# Designing a minibinder for a Nitrososphaera SprT-like protein

Our target is a SprT-like family protein from Nitrososphaera: MLRFTRVAEAKFSGEFQERVLKVYGLFPELAEHDIKCGYIRKGMRLLGTARGWTTPKQISLQPNVGRMTIAHELTHLLQGSDGVPHGEKACDIWAVARLPAEMLDEQPYYLLRHWHRERWLRNRVQAKALCERAIGVRRTERNYIKWLSGELRHLK

We start from this 75-residue minibinder: EHYIYLGPLGSVSEDENDPELAEVVAIGDERDDVFEDDSLSPATRRAKLRAINKKAVAFLRKYGYADDFSLSPLQ

Predicted starting complex, target first:
């Protein structure tokens, strides 16, 4: 179950807490784990952090971050133990593949940090499909992230 | 081993002169390079990841990220 820390409950609006819980609902693998969501002060450069090895498992978020950011941190909690490969780019790929396209409100930072938001919104359906393919390609292609980056580069 | 992941940044300029941004990107890229390098022995991989984790802990302390978890320091 995901719960907010005392500080996070005080700092996060009810609407933002509902956003976090809605994205959390897309991660059934995490239902059997205790998860605490903490607070990062608004204005810091990081939007989130994750610690999957603790009990409870931990994420931290700035207030009002996008659904992609929330999914990115929750995906870190699946890495290693639930079949998601380690790494930040892998986290982006699996998070993009998991979220419905309408929830892909931000470009994946580590995978596409140089994309403008408008380019992302225009291409997110195709980019999601490419991330889904990359997960399959990984079974036979050692450099699946390089393959994916090459495919993404063609999206205008 | 204990991996601290530094999450995505918000709206970001392509100018990477921001030292906090440059440091977090370098940590993430270095970690990805270690996970993507199939030539590393398991022992070498663990040692490199431990060093990267220490950089991530130092980054969080240096830039004053609040940690409202009352937990033991990370290794």
């Amino acid at each position: 179950m995901l719960r907010f820390t005392r500080v996070a409950e005080a700092k996060f609006s009810g609407e933002f807490q509902e956003r976090v819980l809605k994205v959390y609902g897309l991660f059934p693998e995490l239902a059997e784990h205790d998860i605490k969501c903490g607070y990062i002060r608004k204005g810091m450069r990081l939007l989130g952090t994750a610690r999957g090895w603790t009990t409870p498992k931990q994420i931290s978020l700035q207030p009002n971050v996008g659904r992609m950011t929330i999914a990115h941190e929750l995906t870190h909690l699946l890495q290693g133990s639930d079949g998601v490969p380690h790494g930040e780019k892998a986290c982006d790929i699996w998070a993009v593949a998991r979220l419905p396209a309408e929830m892909l409100d931000e470009q994946p930072y580590y995978l596409l940090r140089h994309w403008h938001r408008e380019r992302w919104l225009r291409n997110r359906v195709q980019a999601k499909a490419l991330c889904e393919r990359a997960i399959g390609v990984r079974r036979t292609e050692r450099n699946y992230i390089k393959w994916l980056s090459g495919e993404l580069r063609h999206l205008k | 081993e204990h991996y601290i992941y530094l999450g995505p940044l918000g709206s970001v300029s392509e100018d990477e002169n921001d030292p906090e941004l440059a440091e977090v990107v370098a940590i993430g890229d270095e970690r990805d390079d270690v996970f993507e390098d199939d030539s590393l022995s398991p022992a070498t991989r663990r040692a490199k990841l431990r060093a990267i984790n220490k950089k991530a802990v130092a980054f969080l302390r240096k830039y004053g990220y609040a940690d409202d978890f009352s937990l033991s320091p990370l290794q």

Every structure and binding outcome here is a computer prediction, with nothing measured in the lab.

## The binder's loops and first helix

We begin with Pro73→Glu, and predicted binding is unchanged. This proline, in the binder's C-terminal loop, has no stable partner. Glutamate forms a salt bridge with target Arg51, but binder Asp29 loses its bridge to target Arg113. Perhaps the two cancel. The starting design remains the incumbent, our best so far and the basis for the next step.

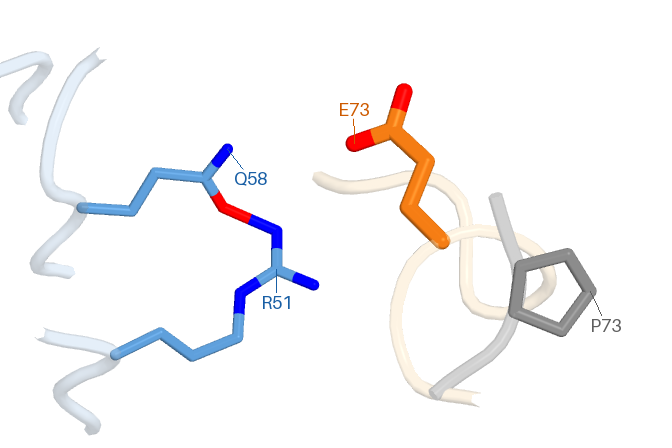
Pro73→Glu near target Arg51 and Gln58, with the old side chain gray, the new one orange and target residues blue. In every panel, a dashed line is a polar contact in that particular model; some don't hold up in repeat predictions, and the text doesn't count them.

If we test Leu6→Lys/Leu9→Trp, it should come out behind the incumbent. Both leucines, in the binder's N-terminal loop, rest against target Leu46, and neither replacement does. Lysine lies against target Tyr110, and tryptophan moves to target Leu47 and Glu106. Binder Tyr5 also loses its backbone hydrogen bond to target Ala50, suggesting that the pair unsettles the loop.

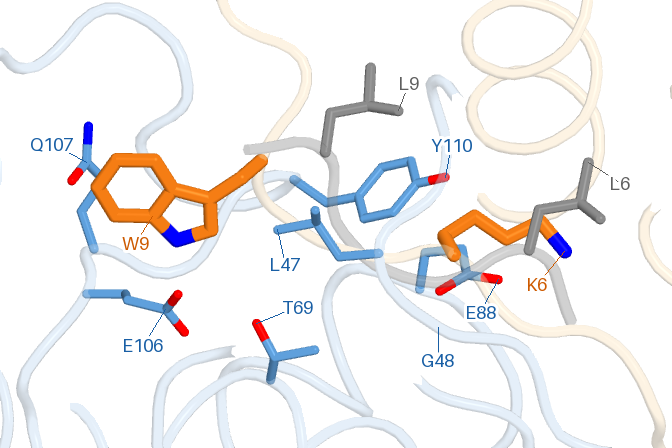
Leu6→Lys/Leu9→Trp, with target Leu47, Glu88, Glu106 and Tyr110.

Applied to the incumbent, Gly28→Tyr/Asp32→Ser is predicted to disfavor binding. Both sit in the first helix. Tyrosine packs against target Glu88 and Tyr110, which glycine only grazes. But aspartate hydrogen-bonds to the backbone of target Glu88 and Lys89, and the shorter, neutral serine holds on to nothing. The new packing may not repay that loss.

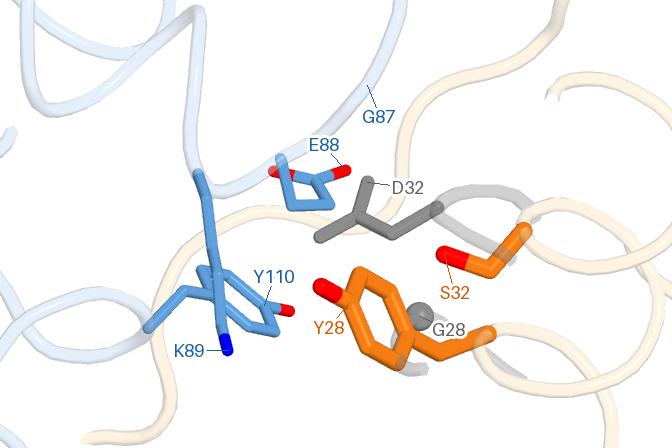
Gly28→Tyr/Asp32→Ser, with target Gly87, Glu88, Lys89 and Tyr110.

For Asp68→Phe, we'd expect weaker binding than the incumbent's. In the C-terminal loop, aspartate hydrogen-bonds to target Thr5 and the backbone of target Tyr39. A phenyl ring can make neither bond, and it settles against target Ile40. Next door, binder Phe69 loses its packing against target Thr5, Gly38 and Gln58, which may add to the cost.

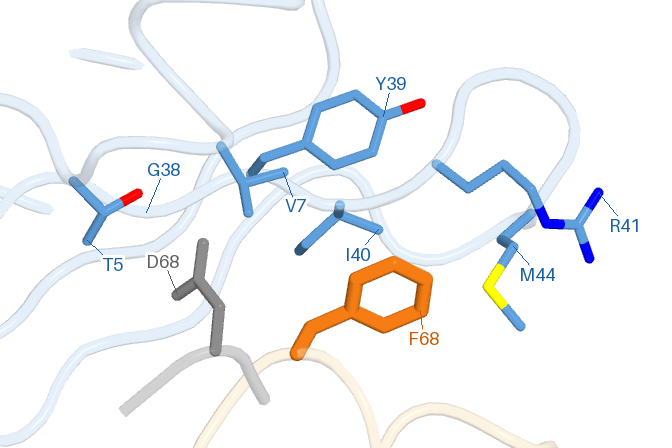
Asp68→Phe, with target Thr5, Val7, Tyr39 and Ile40.

The computed verdict on Glu14→Ile/Tyr63→Ala is greatly reduced binding. Binder Glu14, in a loop, has no lasting target contact, and Tyr63, in the second helix, just brushes target Met44. The variant cannot be placed reliably on the target, so contacts don't explain the result. One of these residues might support the binder's own fold.

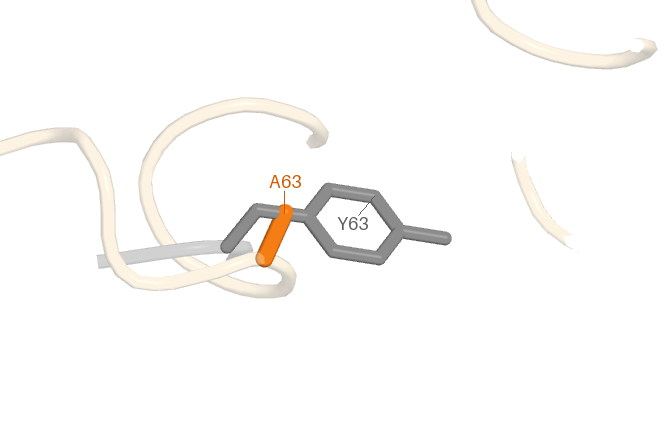
Tyr63→Ala, with the variant laid onto the incumbent's pose and no target residue close enough to draw.

The model suggests that Tyr3→Pro leaves affinity where it was. Either ring, near the binder's N-terminus, lies against target His86, so this contact doesn't seem to require tyrosine. A tie leaves the incumbent in place.

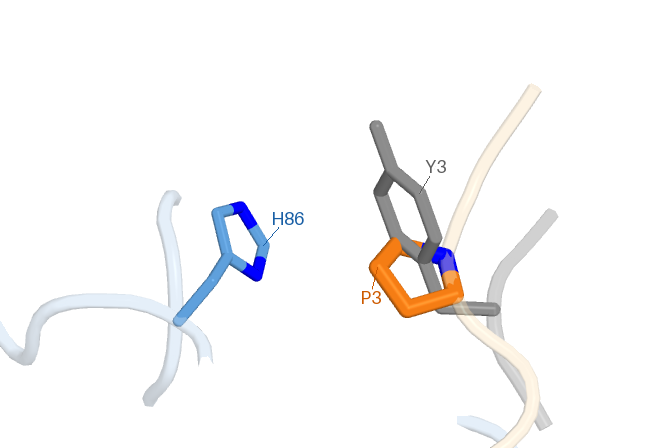
Tyr3→Pro beside target His86.

## Around target Arg45 and Arg142

In predicted binding, the Asp18→Gln variant is impaired. This loop aspartate packs against target Arg45 and forms a salt bridge with it, while neutral glutamine keeps neither interaction. With only one change involved, the missing charge pair is the likely cause.

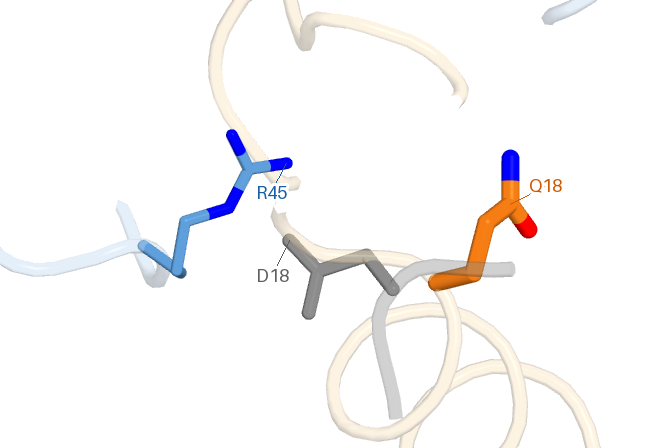
Asp18→Gln beside target Arg45.

Put Leu9→Tyr/Glu14→Val to the test, and it should fall far behind the incumbent. Binder Leu9 nestles among target Arg45, Leu46 and Tyr109, whereas Glu14 has no regular partner. We have no trustworthy pose for the variant. Again a large drop accompanies a hydrophobic replacement for Glu14, though this step cannot separate the two changes.

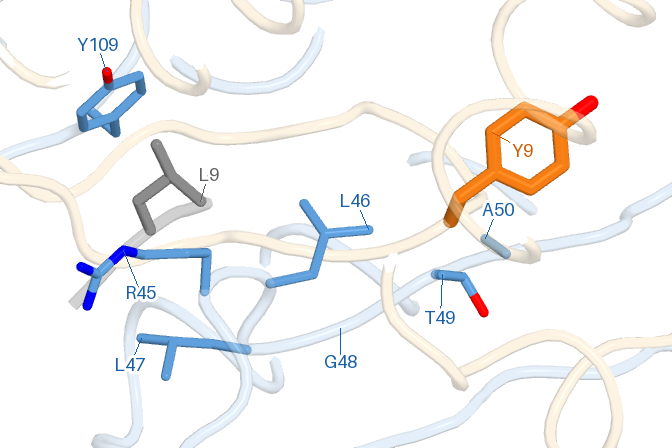
Leu9→Tyr, with the variant laid onto the incumbent's pose near target Arg45, Leu46 and Tyr109.

Made on the incumbent, Asp38→Tyr favors binding in the model. This loop aspartate hardly reaches target Arg142, despite their opposite charges. Tyrosine packs against that arginine and hydrogen-bonds to its backbone, plausibly because the longer side chain spans the gap. Elsewhere, binder Glu36 gains a salt bridge to target Lys89, and binder Gly7 and Glu20 gain hydrogen bonds to target Glu73 and Arg45, respectively. We carry Tyr38 forward in the new incumbent.

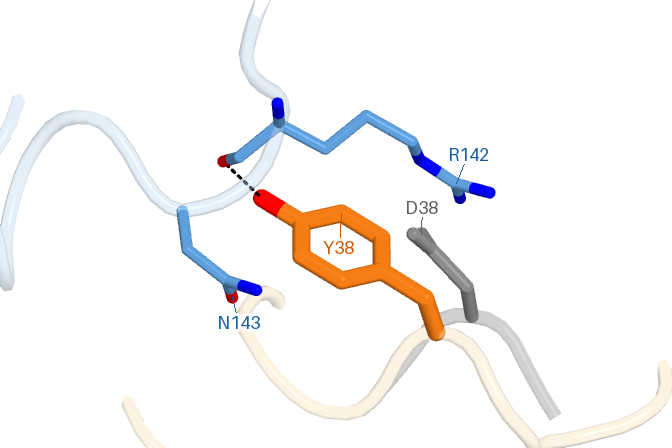
Asp38→Tyr, with target Arg142 and Asn143.

With Asp18→Phe/Leu74→Tyr, we'd expect binding to be much weaker than the incumbent's. Phenylalanine still touches target Arg45 but cannot form the salt bridge. Near the binder's C-terminus, Leu74 rests on target Trp53, and tyrosine gives up that contact. The lost bridge echoes Asp18→Gln, although either change could contribute here.

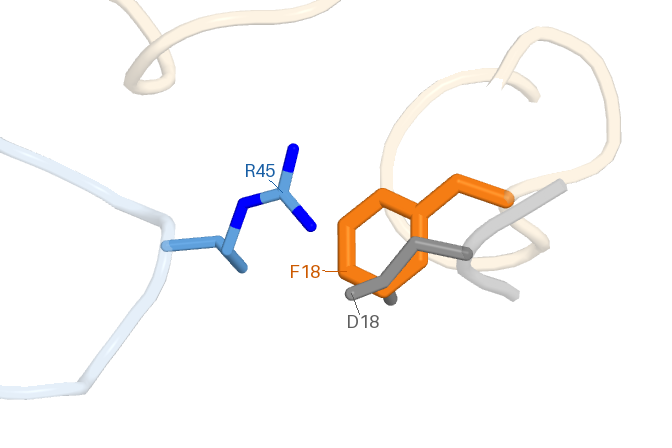
Asp18→Phe beside target Arg45.

## The terminal loops

For Tyr3→Ile/Asp68→Leu, the predicted verdict is unchanged binding. Isoleucine keeps the contact with target His86, and its backbone bonds to target Trp53. Leucine gives up aspartate's hydrogen bonds, but packs against target Ile40 and bonds through its backbone to target Arg51. So Asp68 can be replaced in some settings, perhaps when new contacts compensate. We keep neither change.

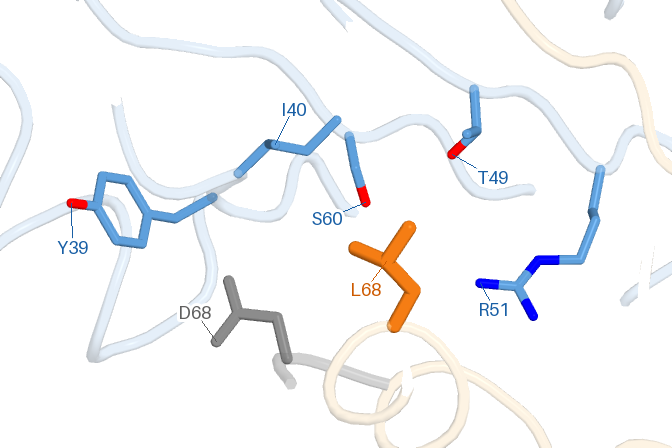
Asp68→Leu, with the old binder laid onto the new pose near target Tyr39, Ile40 and Arg51.

The model suggests that Pro8→Ala/Ser13→Asp lowers affinity. In the N-terminal loop, alanine retains proline's packing against target Thr69 and His72 and adds backbone hydrogen bonds, but neighboring Gly7 loses its bonds to target Glu73 and Tyr110. Ser13 touches target Arg45, and aspartate, despite its charge, does not. Either a looser loop or that lost contact could be responsible.

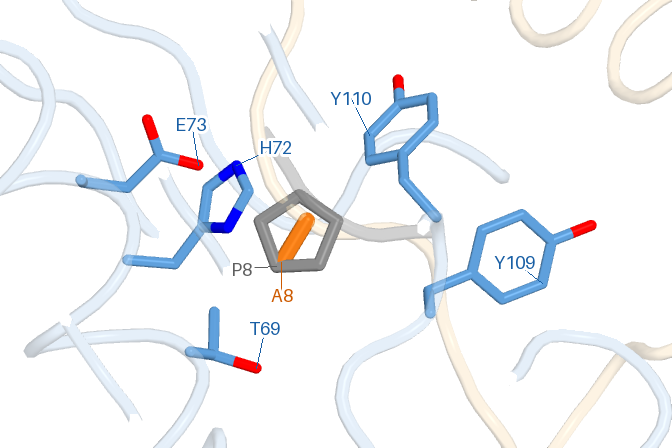
Pro8→Ala, with target Thr69, His72, Glu73 and Tyr110.

As for Leu9→Tyr alone, computed binding is unchanged, and the incumbent stays. Tyrosine keeps leucine's contact with target Tyr109 and lets go of target Leu46. This tolerance points toward Glu14→Val, or the combination, as the trouble in the earlier pair, though the incumbent has changed since then.

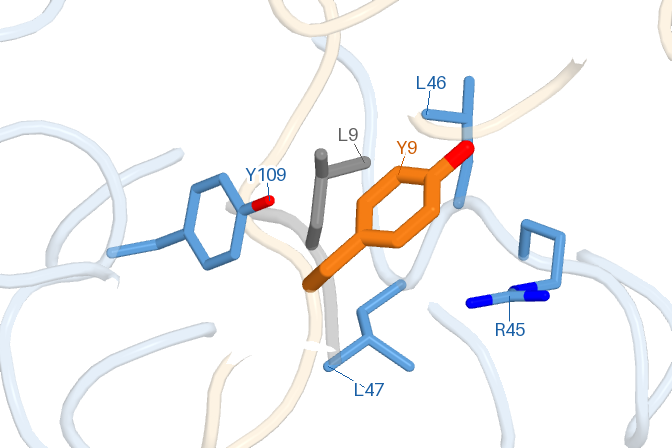
Leu9→Tyr, with target Arg45, Leu46, Leu47 and Tyr109.

If Tyr3→Phe/Ser13→Trp is tested, it should trail the incumbent. Phenylalanine sits against target His86 just as tyrosine does, while tryptophan loses serine's contact with target Arg45. Binder Leu6 and Gly7 also lose backbone bonds to target Glu88 and Glu73. Since position 3 tolerates other residues, we might suspect the bulky tryptophan, but it isn't tested alone.

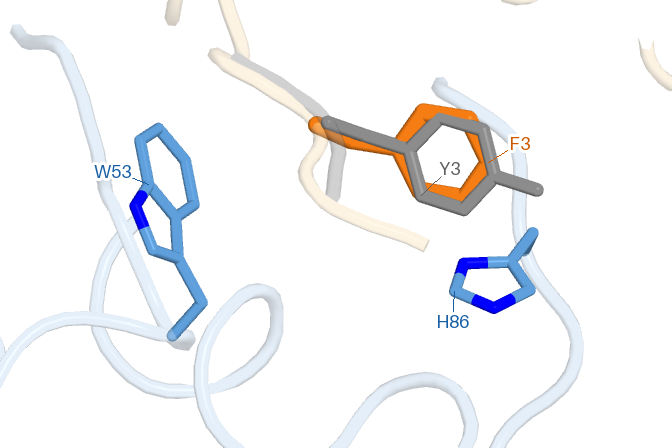
Tyr3→Phe, with target Trp53 and His86.

## The target's basic residues and the Leu46 patch

Applied to the incumbent, Tyr38→Arg is predicted to disfavor binding strongly. Tyrosine's packing and hydrogen bond at target Arg142 give way to two positive charges close together. Repulsion is the natural reading, and the salt bridge from binder Glu36 to target Lys89 disappears too.

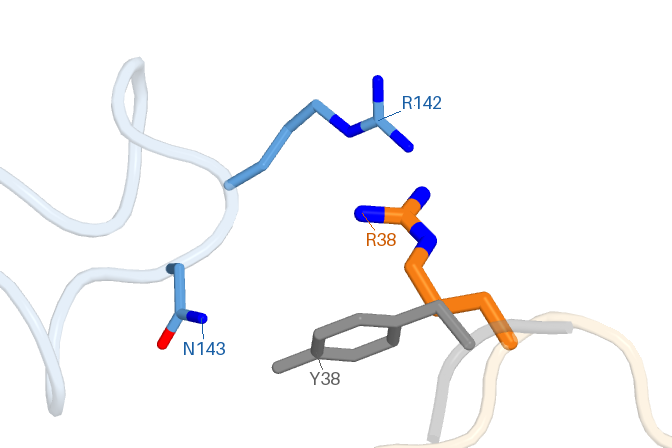
Tyr38→Arg, with target Arg142 and Asn143.

For Leu6→Phe/Ser70→Tyr, we'd expect weaker binding than the incumbent's. Phenylalanine preserves leucine's contact with target Leu46 and adds backbone bonds to target His72 and His76. In the C-terminal loop, tyrosine trades serine's backbone bond to target Arg51 for packing there and a hydrogen bond to target Thr49. These local contacts don't explain the drop, but binder Val25, Asp32 and Asp68 all lose some packing, so the added bulk may shift the fit.

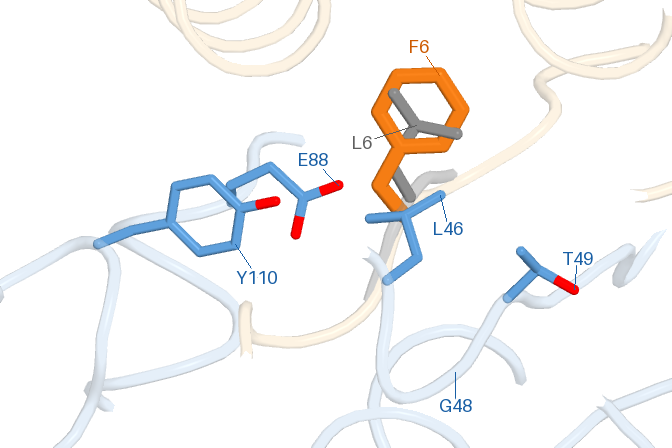
Leu6→Phe, with target Leu46, Glu88 and Tyr110.

The modelled verdict on Ser13→Ala/Tyr38→Leu is unchanged binding. Alanine drops serine's contact with target Arg45, while binder Asp15 picks up a salt bridge to that arginine. Leucine still packs against target Arg142 without tyrosine's hydrogen bond, suggesting that packing may be enough there. The incumbent keeps Ser13 and Tyr38.

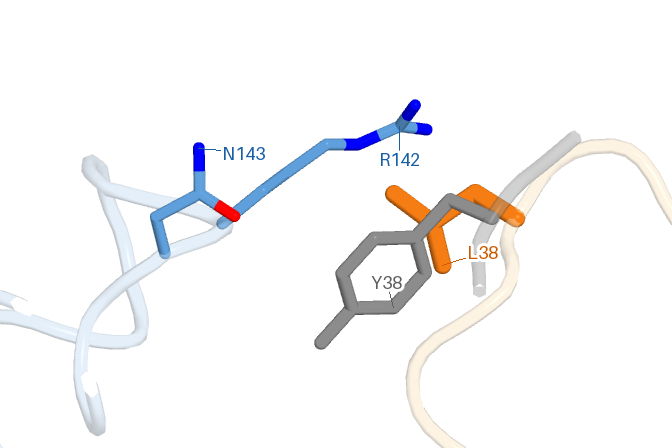
Tyr38→Leu, with target Arg142 and Asn143.

The model suggests that His2→Lys/Asp29→Trp leaves affinity higher than before. Lysine lies against target Trp53, as histidine does. In the first helix, tryptophan exchanges aspartate's salt bridge with target Arg113 for packing against target Lys89 and Arg113, plus a hydrogen bond to the backbone of target Tyr110. A broad indole ring suits long, positively charged side chains and may explain the gain, though we cannot divide the credit between the changes. We carry both forward.

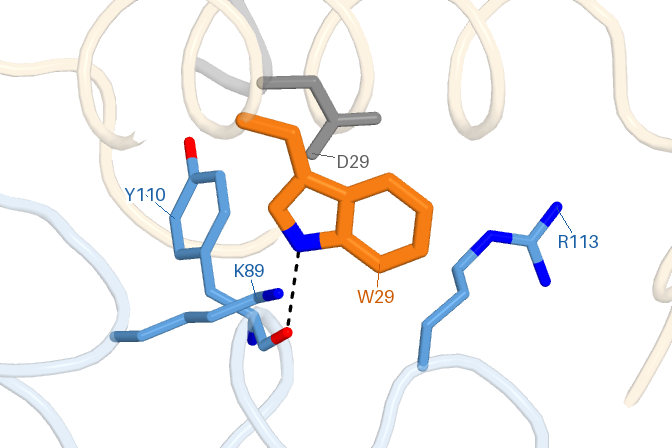
Asp29→Trp, with target Lys89, Tyr110 and Arg113.

## The interface as a whole

The best design overall carries His2→Lys/Asp29→Trp/Asp38→Tyr and is predicted to bind far better than the start.

Here is its sequence: EKYIYLGPLGSVSEDENDPELAEVVAIGWERDDVFEDYSLSPATRRAKLRAINKKAVAFLRKYGYADDFSLSPLQ

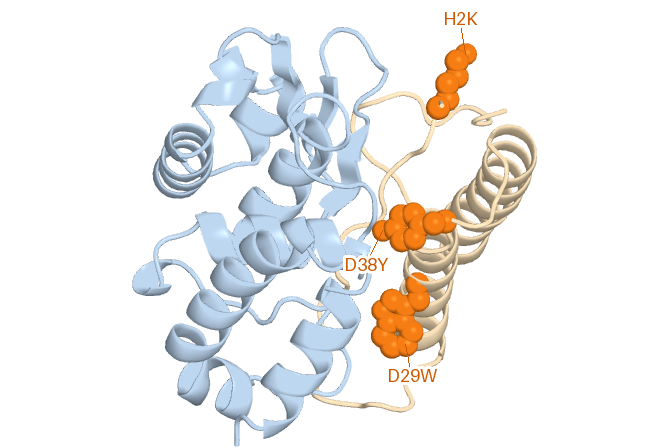
The final complex, with the target pale blue, the binder pale orange and the side chains that differ from the start as orange spheres.

So what does this target want? The predictions favor a binder loop whose backbone, at Tyr5, Gly7 and Pro8, pairs with target Ala50, Gly48 and Leu47, with leucine at position 6 against target Leu46. They favor aspartate at binder position 18 for target Arg45, and probably at 32 for the backbone of target Glu88 and Lys89. Binder Asp68 and Phe69 hold the patch around target Thr5 through hydrogen bonds and aromatic packing.

Notice that a target arginine doesn't always call for an acid. The predictions favor a sizeable uncharged side chain at binder position 38 against target Arg142 and, alongside Lys2, tryptophan at 29 against target Lys89 and Arg113.

Binder positions 3, 9 and 73 allow some variation. The predictions argue against arginine at 38, phenylalanine at 68 and removing the charge at 18. More tentatively, since the evidence comes from paired changes, they also discourage hydrophobic residues at 14, bulk at 13 and replacing Leu6.